Student: The target is a bacterial LuxR family transcriptional regulator: MTAPVATAGRRFVLIDDTATLRELLKDELARRFPGSTVLDFEDGKDGLAACIANPPDLLIVDLYLRDTDGRDIVRELRKRAIRIKVIVLTAHPDAGLPAELVGLGVAGFVDKNSPLDQIERAVQRVLEGGMFFSAAVPPPVPSHDSAPDLPRVGPEVLSEREKEVVRAVARGFLSKEVADQLGLSTRTVEKHRSRILAKLGLRDVPSLVRWCLRNGLG

The starting minibinder is: MKSRSERIAELIQKMYQRELKKYEEGELSEKSFEDMLRSLENMVYYLERMNPEQQEIFLRGLEKMLQ

Co-folded model of the target and the binder:
Amino acid sequence: MTAPVATAGRRFVLIDDTATLRELLKDELARRFPGSTVLDFEDGKDGLAACIANPPDLLIVDLYLRDTDGRDIVRELRKRAIRIKVIVLTAHPDAGLPAELVGLGVAGFVDKNSPLDQIERAVQRVLEGGMFFSAAVPPPVPSHDSAPDLPRVGPEVLSEREKEVVRAVARGFLSKEVADQLGLSTRTVEKHRSRILAKLGLRDVPSLVRWCLRNGLG
Amino acid sequence: MKSRSERIAELIQKMYQRELKKYEEGELSEKSFEDMLRSLENMVYYLERMNPEQQEIFLRGLEKMLQ
């Protein structure tokens, strides 16, 4: 009895030299995407050749392969103008890696040591046209040189006027633009920004953006 | 004229609004929307820890992917 060739479903290529992870992920992709085709490779060269010959809907590639670097695989695909969606798996995330991967057009970045369901969720998000960036594994104990995590101060500490300023700043408006919108001087807006950041225990606009996303003020 | 921090905020807001529209139109599940929010927060977390050269690479990459 021959198994039928998968019909018009999703096509995945998986490149990872960890046999256990490859088998688990193949099983899970087949379950989540019935009718899909999953081609898996332990060697980067073979996986790359497969992507060139018949580009998949999604490539899931380990960063450090025995024969090559997953980044070089992505670079080669981009050099050939093969525009496929890519998720990179890594066991050793660092702060510089996401910049490099996003610069290469990688849509997903997942810690290889994450639970399998996080990898599955990354696949779902990327296939939906989004991006998926897992957090780096935080240190078990905060280091003395680490910035603290976001304070747990909620939006209830802000007046409605302060919330208006917060939303505008988090959207990237200049203090002058916020001032025009609210009928204030630029100097007054800058004072509000400083007081709001201090009240929330935040240092800068990026941390304010992160706080807003967490607290539903976006 | 915009600082790098303001560029980060503007870009993250554009990404958020794009996904919010999909969610309001019923094209994203609640779980996918939650994952999107977490991913945006993680992107900002990484940006906070990057040097300026890395930040520029990351922001340009995101802008290209939004096109």

Tutor: All structures and shifts in binding discussed here are computed, with no experiment to confirm them.

Student: The first design changes binder Tyr16 to Phe and Asp35 to Asn. Tyr16 touches target Gly218, while Asp35 forms a salt bridge with target Arg121 and lies against Arg125 and Phe132. What happens?

Tutor: The modelled interface deteriorates sharply. The binder shifts, Phe16 meets target Phe173 and Val209, and Asn35 only grazes Arg121. Losing a negative charge beside arginines is a plausible cause, but the replacements are not separated.

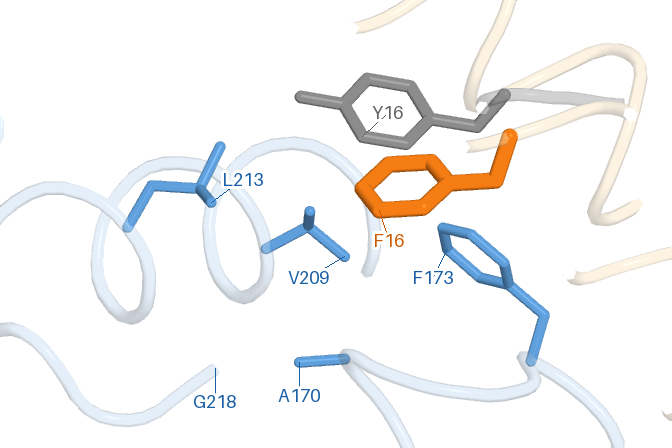
Binder Tyr16 to Phe, with the old side chain gray, the new one orange, and target residues including Phe173, Val209 and Gly218 blue. Each close-up shows one of several predicted models, with close polar atoms joined by dashes; the text goes by what most predictions agree on, which may be fewer bonds.

Student: What about binder Glu19 to Gln with Asp35 to Ala? These acids pair with target Arg125 and Arg121, respectively.

Tutor: The combination is predicted to be strongly deleterious. No reliable binding arrangement emerges, probably because neither new side chain can form a salt bridge.

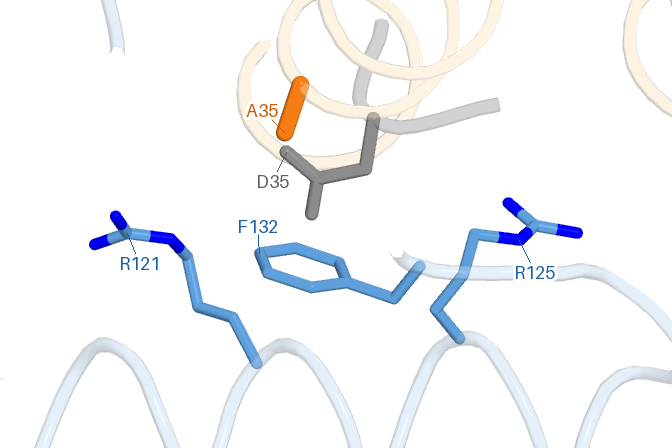
Binder Asp35 to Ala, with target Arg121, Arg125 and Phe132.

Student: Binder Arg38 has no lasting contact with the target. How does Arg38 to Lys fare?

Tutor: It is predicted to be neutral, so the starting design remains the incumbent. Lysine keeps the charge and likewise finds no stable partner.

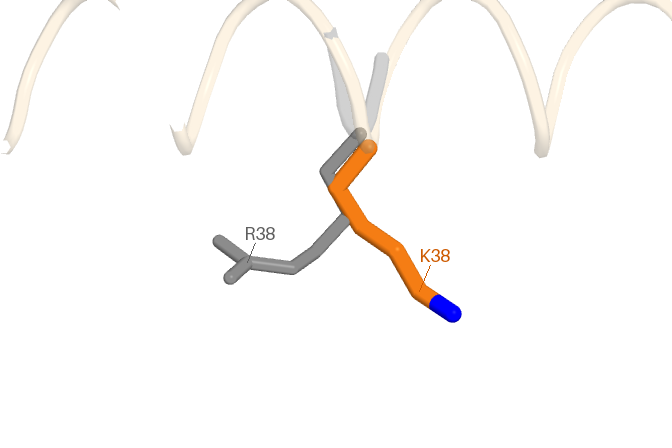
Binder Arg38 to Lys, with no target residue near enough to show.

Student: Binder Lys31, in the second helix, rests against target Arg121, another positive residue. What does Lys31 to Gln do?

Tutor: The modelled interface improves, and this becomes the incumbent. Glutamine still lies against target Arg121, so it likely preserves the packing while relieving charge repulsion.

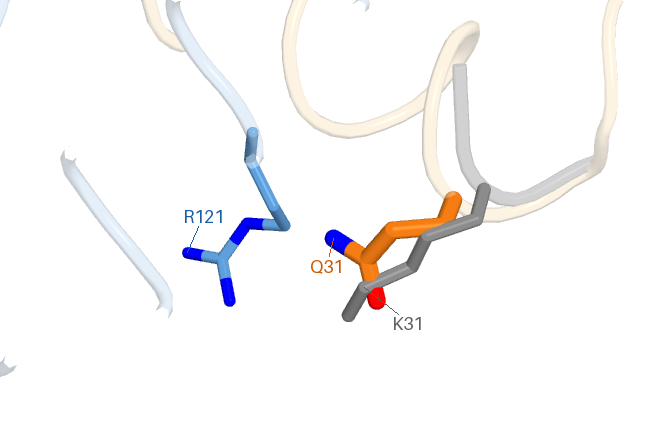
Binder Lys31 to Gln, beside target Arg121.

Student: Next come binder Phe33 to Tyr and Met43 to Phe. Phe33 has no consistent target contact, and Met43 sits on target Met131 and Phe133.

Tutor: Together they are predicted to be beneficial, and both are carried forward. Tyr33 stays unengaged, Phe43 keeps methionine's partners, and binder Glu6 pairs with target Arg193. An aromatic ring may fill this hydrophobic patch better, though neither replacement can take sole credit.

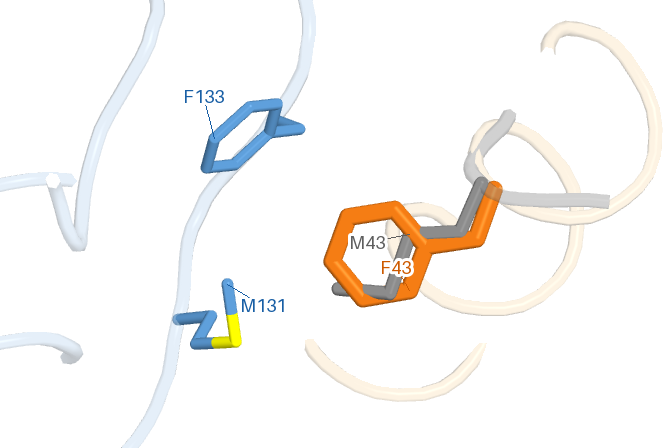
Binder Met43 to Phe, with target Met131 and Phe133.

Student: And binder Glu19 to Val alone, where the first helix forms its salt bridge with target Arg125?

Tutor: The modelled interface deteriorates severely, leaving the binder without a dependable placement. This suggests the charge pair matters, although valine's poor fit in helices could contribute.

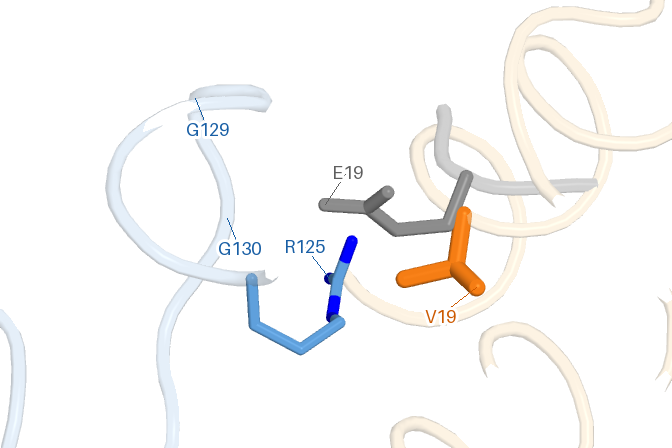
Binder Glu19 to Val, superimposed on the earlier pose, with target Arg125, Gly129 and Gly130.

Student: Binder Glu48 touches target Pro206, hydrogen-bonds to Ser207 and pairs with Arg210, but lies near the like-charged Asp204. What about Glu48 to Met?

Tutor: The prediction is neutral, and the incumbent stays. Methionine lies against target Pro206, Val209 and Arg210, with a backbone hydrogen bond to Arg210. Added packing and reduced repulsion may offset the lost salt bridge.

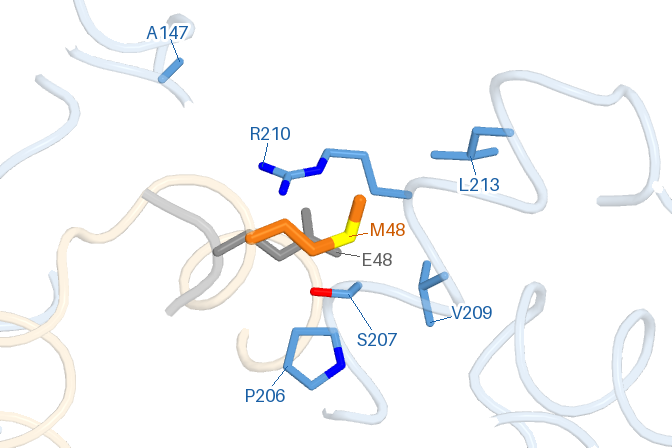
Binder Glu48 to Met, with target Pro206, Ser207, Val209 and Arg210.

Student: Suppose the binder takes Met15 to Gln and Asp35 to Met. Met15 brushes target Met131, and Asp35 sits among target Arg121, Arg125 and Phe132.

Tutor: That is predicted to be highly deleterious, with no convincing complex. Methionine cannot supply aspartate's charge pairing, a likely explanation, though position 15 may share the blame.

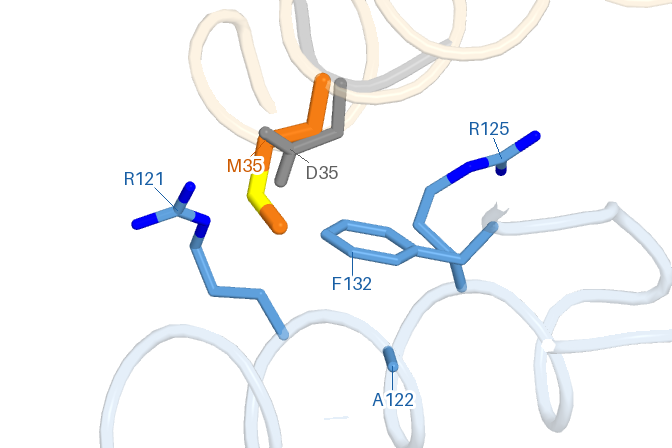
Binder Asp35 to Met, superimposed on the earlier pose, with target Arg121, Arg125 and Phe132.

Student: What of binder Val44 to Gly and Leu62 to Gln? Val44 contacts target Pro206 and Arg210, while Leu62, in the third helix, contacts target Val102 and Met131.

Tutor: The modelled interface deteriorates greatly. Neither new residue holds a contact with the target. Both remove hydrophobic surface, and glycine may also loosen the helix.

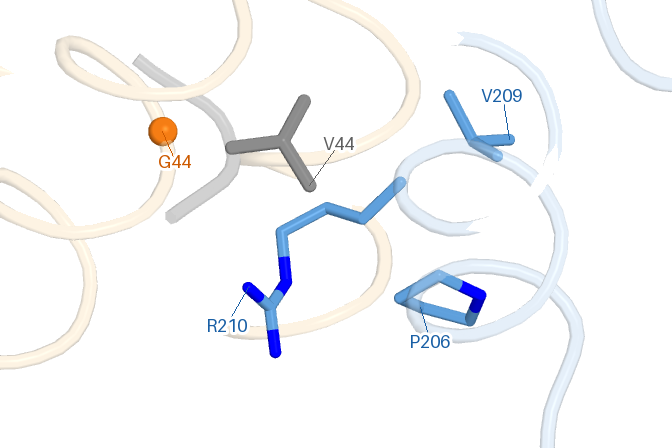
Binder Val44 to Gly, with target Pro206, Val209 and Arg210.

Student: Another design combines binder Asp35 to Glu and Asn42 to Phe. Asp35 pairs with target Arg121, and Asn42 hydrogen-bonds to the backbone of target Phe133.

Tutor: The predicted effect is strongly deleterious. Glu35 keeps the salt bridge, but Phe42 trades the hydrogen bond for packing on target Pro98, Phe109 and Phe133 through Ala135, and the binder moves. The bulky ring or the longer acid may force that movement; keeping the charge is not enough here.

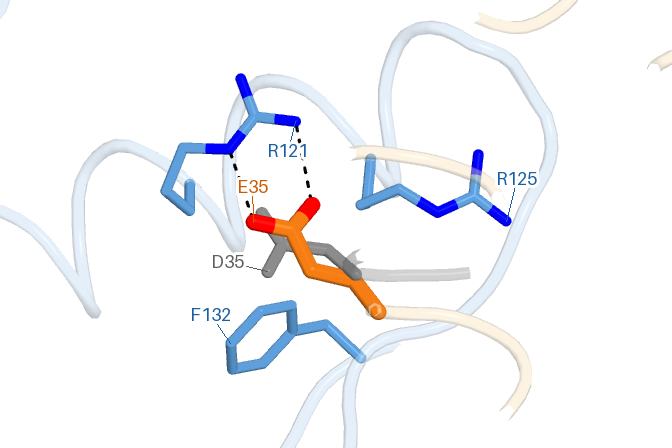
Binder Asp35 to Glu, with target Arg121, Arg125 and Phe132.

Student: How about binder Glu6 to Ala and Ser32 to Arg? Glu6 forms a salt bridge with target Arg193, and Ser32 a hydrogen bond with target Glu128.

Tutor: The modelled interface deteriorates drastically, and no trustworthy pose remains. Arginine may be too large for serine's place and repelled by target Arg125, while alanine gives up a charge pair. Either could be responsible.

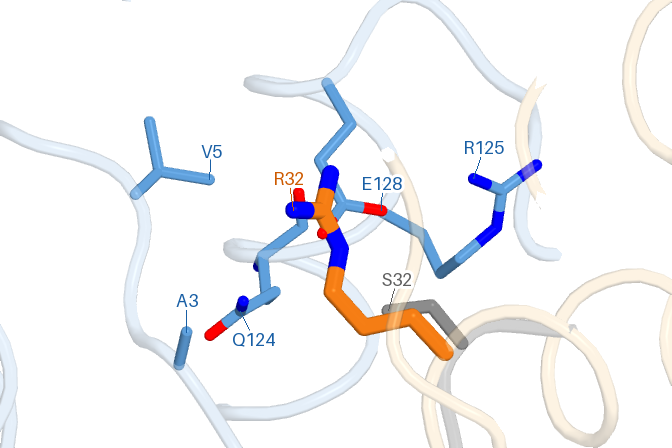
Binder Ser32 to Arg, superimposed on the earlier pose, with target Gln124, Arg125 and Glu128.

Student: Consider binder Glu48 to Asp and Phe58 to Tyr. Glu48 engages target Pro206, Ser207 and Arg210, and Phe58 covers target Pro98, Ala99 and Val102.

Tutor: This is predicted to be very deleterious. In a shifted pose, Asp48 retains only target Arg210, and Tyr58 loses target Pro98. Shorter reach, or a hydroxyl on a nonpolar patch, could explain it.

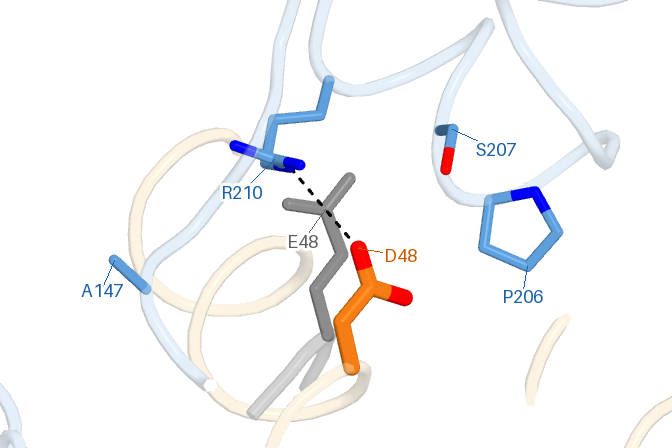
Binder Glu48 to Asp, with target Pro206, Ser207 and Arg210.

Student: Binder Gln54 only skims target Gly96 and Ala99. What follows from Gln54 to Tyr?

Tutor: A large deterioration of the modelled interface. Tyrosine does settle against target Ala99, so the contacts do not explain the result.

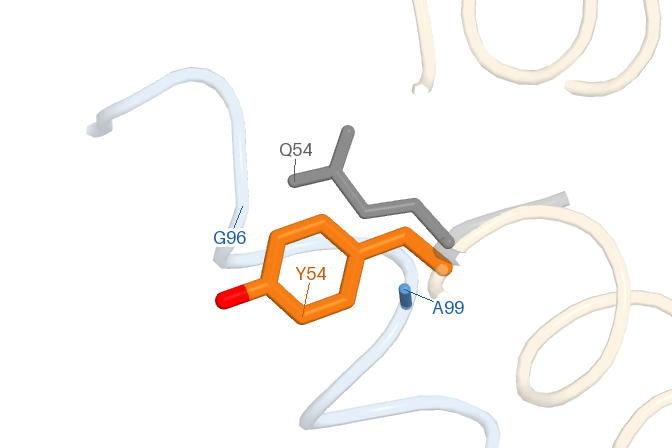
Binder Gln54 to Tyr, with target Gly96 and Ala99.

Student: And binder Ser5 to Lys with Ser39 to Thr? Ser5 touches target Pro206, and Ser39 hydrogen-bonds to the backbone of target Phe133.

Tutor: The modelled interface improves, and both enter the incumbent. Thr39 keeps the hydrogen bond and adds packing on target Met131, Phe132 and Phe133. Lys5 has no stable partner, and binder Lys2, Glu6 and Ile12 lose contacts too. Threonine's extra methyl group plausibly outweighs those losses, but its effect is not isolated.

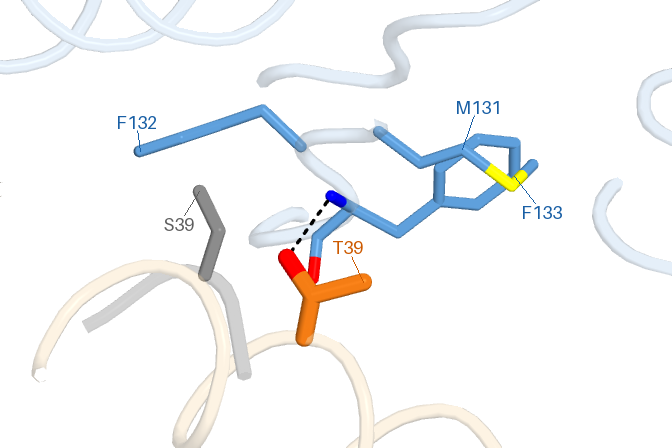
Binder Ser39 to Thr, with target Met131, Phe132 and Phe133.

Student: Now take binder Asn42 to Leu and Tyr46 to Lys. Asn42 bonds to the target backbone at Phe133; Tyr46 does so at Ala135 and leans on target Pro98, Phe133 and Val137.

Tutor: The pair is predicted to be deleterious. Leu42 lies along target Phe133 through Ala135 without the hydrogen bond, while Lys46 keeps target Pro98 and bonds to the backbone of Ala95. These contacts seem not to repay the loss of the ring and the original bonds.

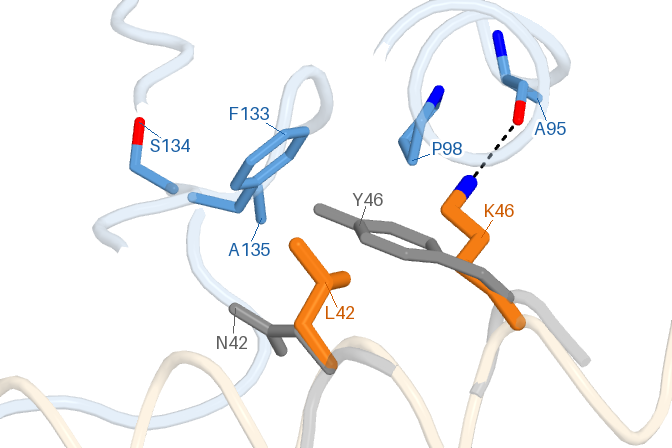
Binder Asn42 to Leu and Tyr46 to Lys, with the old binder superimposed on the new pose, beside target Ala95, Pro98 and Phe133 through Ala135.

Student: What does binder Phe43 to Glu do, where the ring rests on target Met131 and Phe133?

Tutor: The modelled interface deteriorates. Glutamate scarcely reaches target Met131 and loses Phe133, consistent with a hydrophobic patch that accepts methionine or phenylalanine but disfavors a carboxylate.

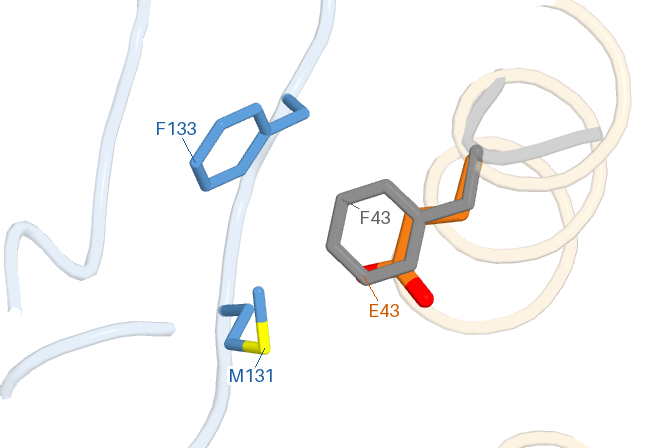
Binder Phe43 to Glu, with target Met131 and Phe133.

Student: How do binder Val44 to Ile and Tyr45 to Arg fare? Val44 touches target Pro206, and Tyr45 has no persistent partner in the incumbent.

Tutor: They are predicted to be neutral and are not kept. Ile44 contacts target Pro206 and Asp204, while Arg45 approaches the like-charged target Arg203. Packing and repulsion may cancel, or both may matter little.

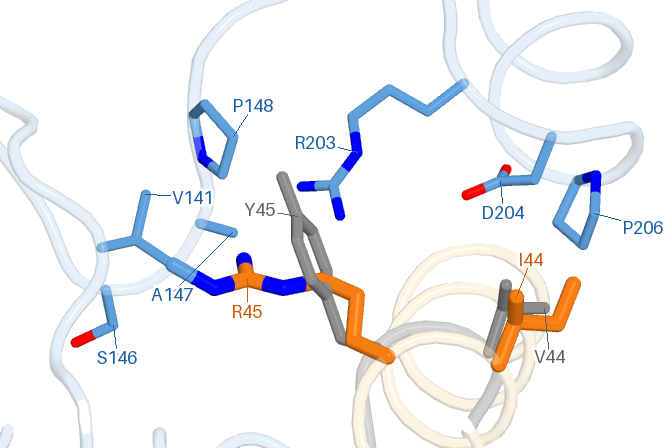
Binder Val44 to Ile and Tyr45 to Arg, with target residues including Arg203, Asp204 and Pro206.

Student: What about binder Arg38 to Met and Leu40 to Phe? Neither old residue consistently touches the target in the incumbent.

Tutor: The modelled interface is about as good as before, so the incumbent stands. Met38 reaches target Phe132, Phe133 and Ser134, while Phe40 stays unengaged. Extra contact evidently need not bring a predicted gain.

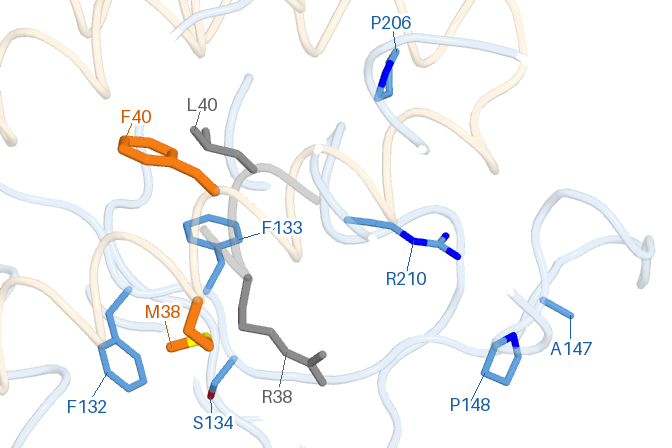
Binder Arg38 to Met and Leu40 to Phe, with target residues including Phe132, Phe133 and Ser134.

Student: Which design is best overall?

Tutor: The one carrying Ser5 to Lys, Lys31 to Gln, Phe33 to Tyr, Ser39 to Thr and Met43 to Phe. Its interface is confidently modelled and predicted to be far better than the starting one: MKSRKERIAELIQKMYQRELKKYEEGELSEQSYEDMLRTLENFVYYLERMNPEQQEIFLRGLEKMLQ

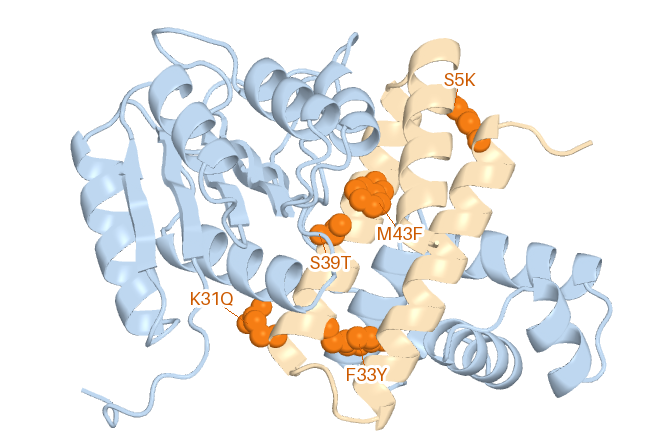
The final complex, with the target pale blue, the binder pale orange and side chains that differ from the start as orange spheres.

Student: So what does this target want from a binder?

Tutor: The predictions favor an interface carried mainly by the binder's second helix. Facing target Arg121 and Arg125, they favor acidic Glu19 and Asp35, with neutral Gln31 in place of lysine. Single replacements support positions 19 and 31, whereas Asp35 only ever changes alongside another residue.

Along target Met131 to Ala135, they favor a hydrophobic binder residue such as Phe43, plus side chains that hydrogen-bond to the target backbone: Thr39, Asn42 and Tyr46. Paired replacements also suggest keeping a small polar Ser32 by target Glu128, valine or isoleucine at 44 against target Pro206, and nonpolar Phe58 and Leu62 by target Val102.

They disfavor removing the acids at binder positions 19 and 35, putting an acid at 43 or tyrosine at 54, stripping hydrophobic contacts, and trading hydrogen bonds to the target's Phe133 loop for bulk.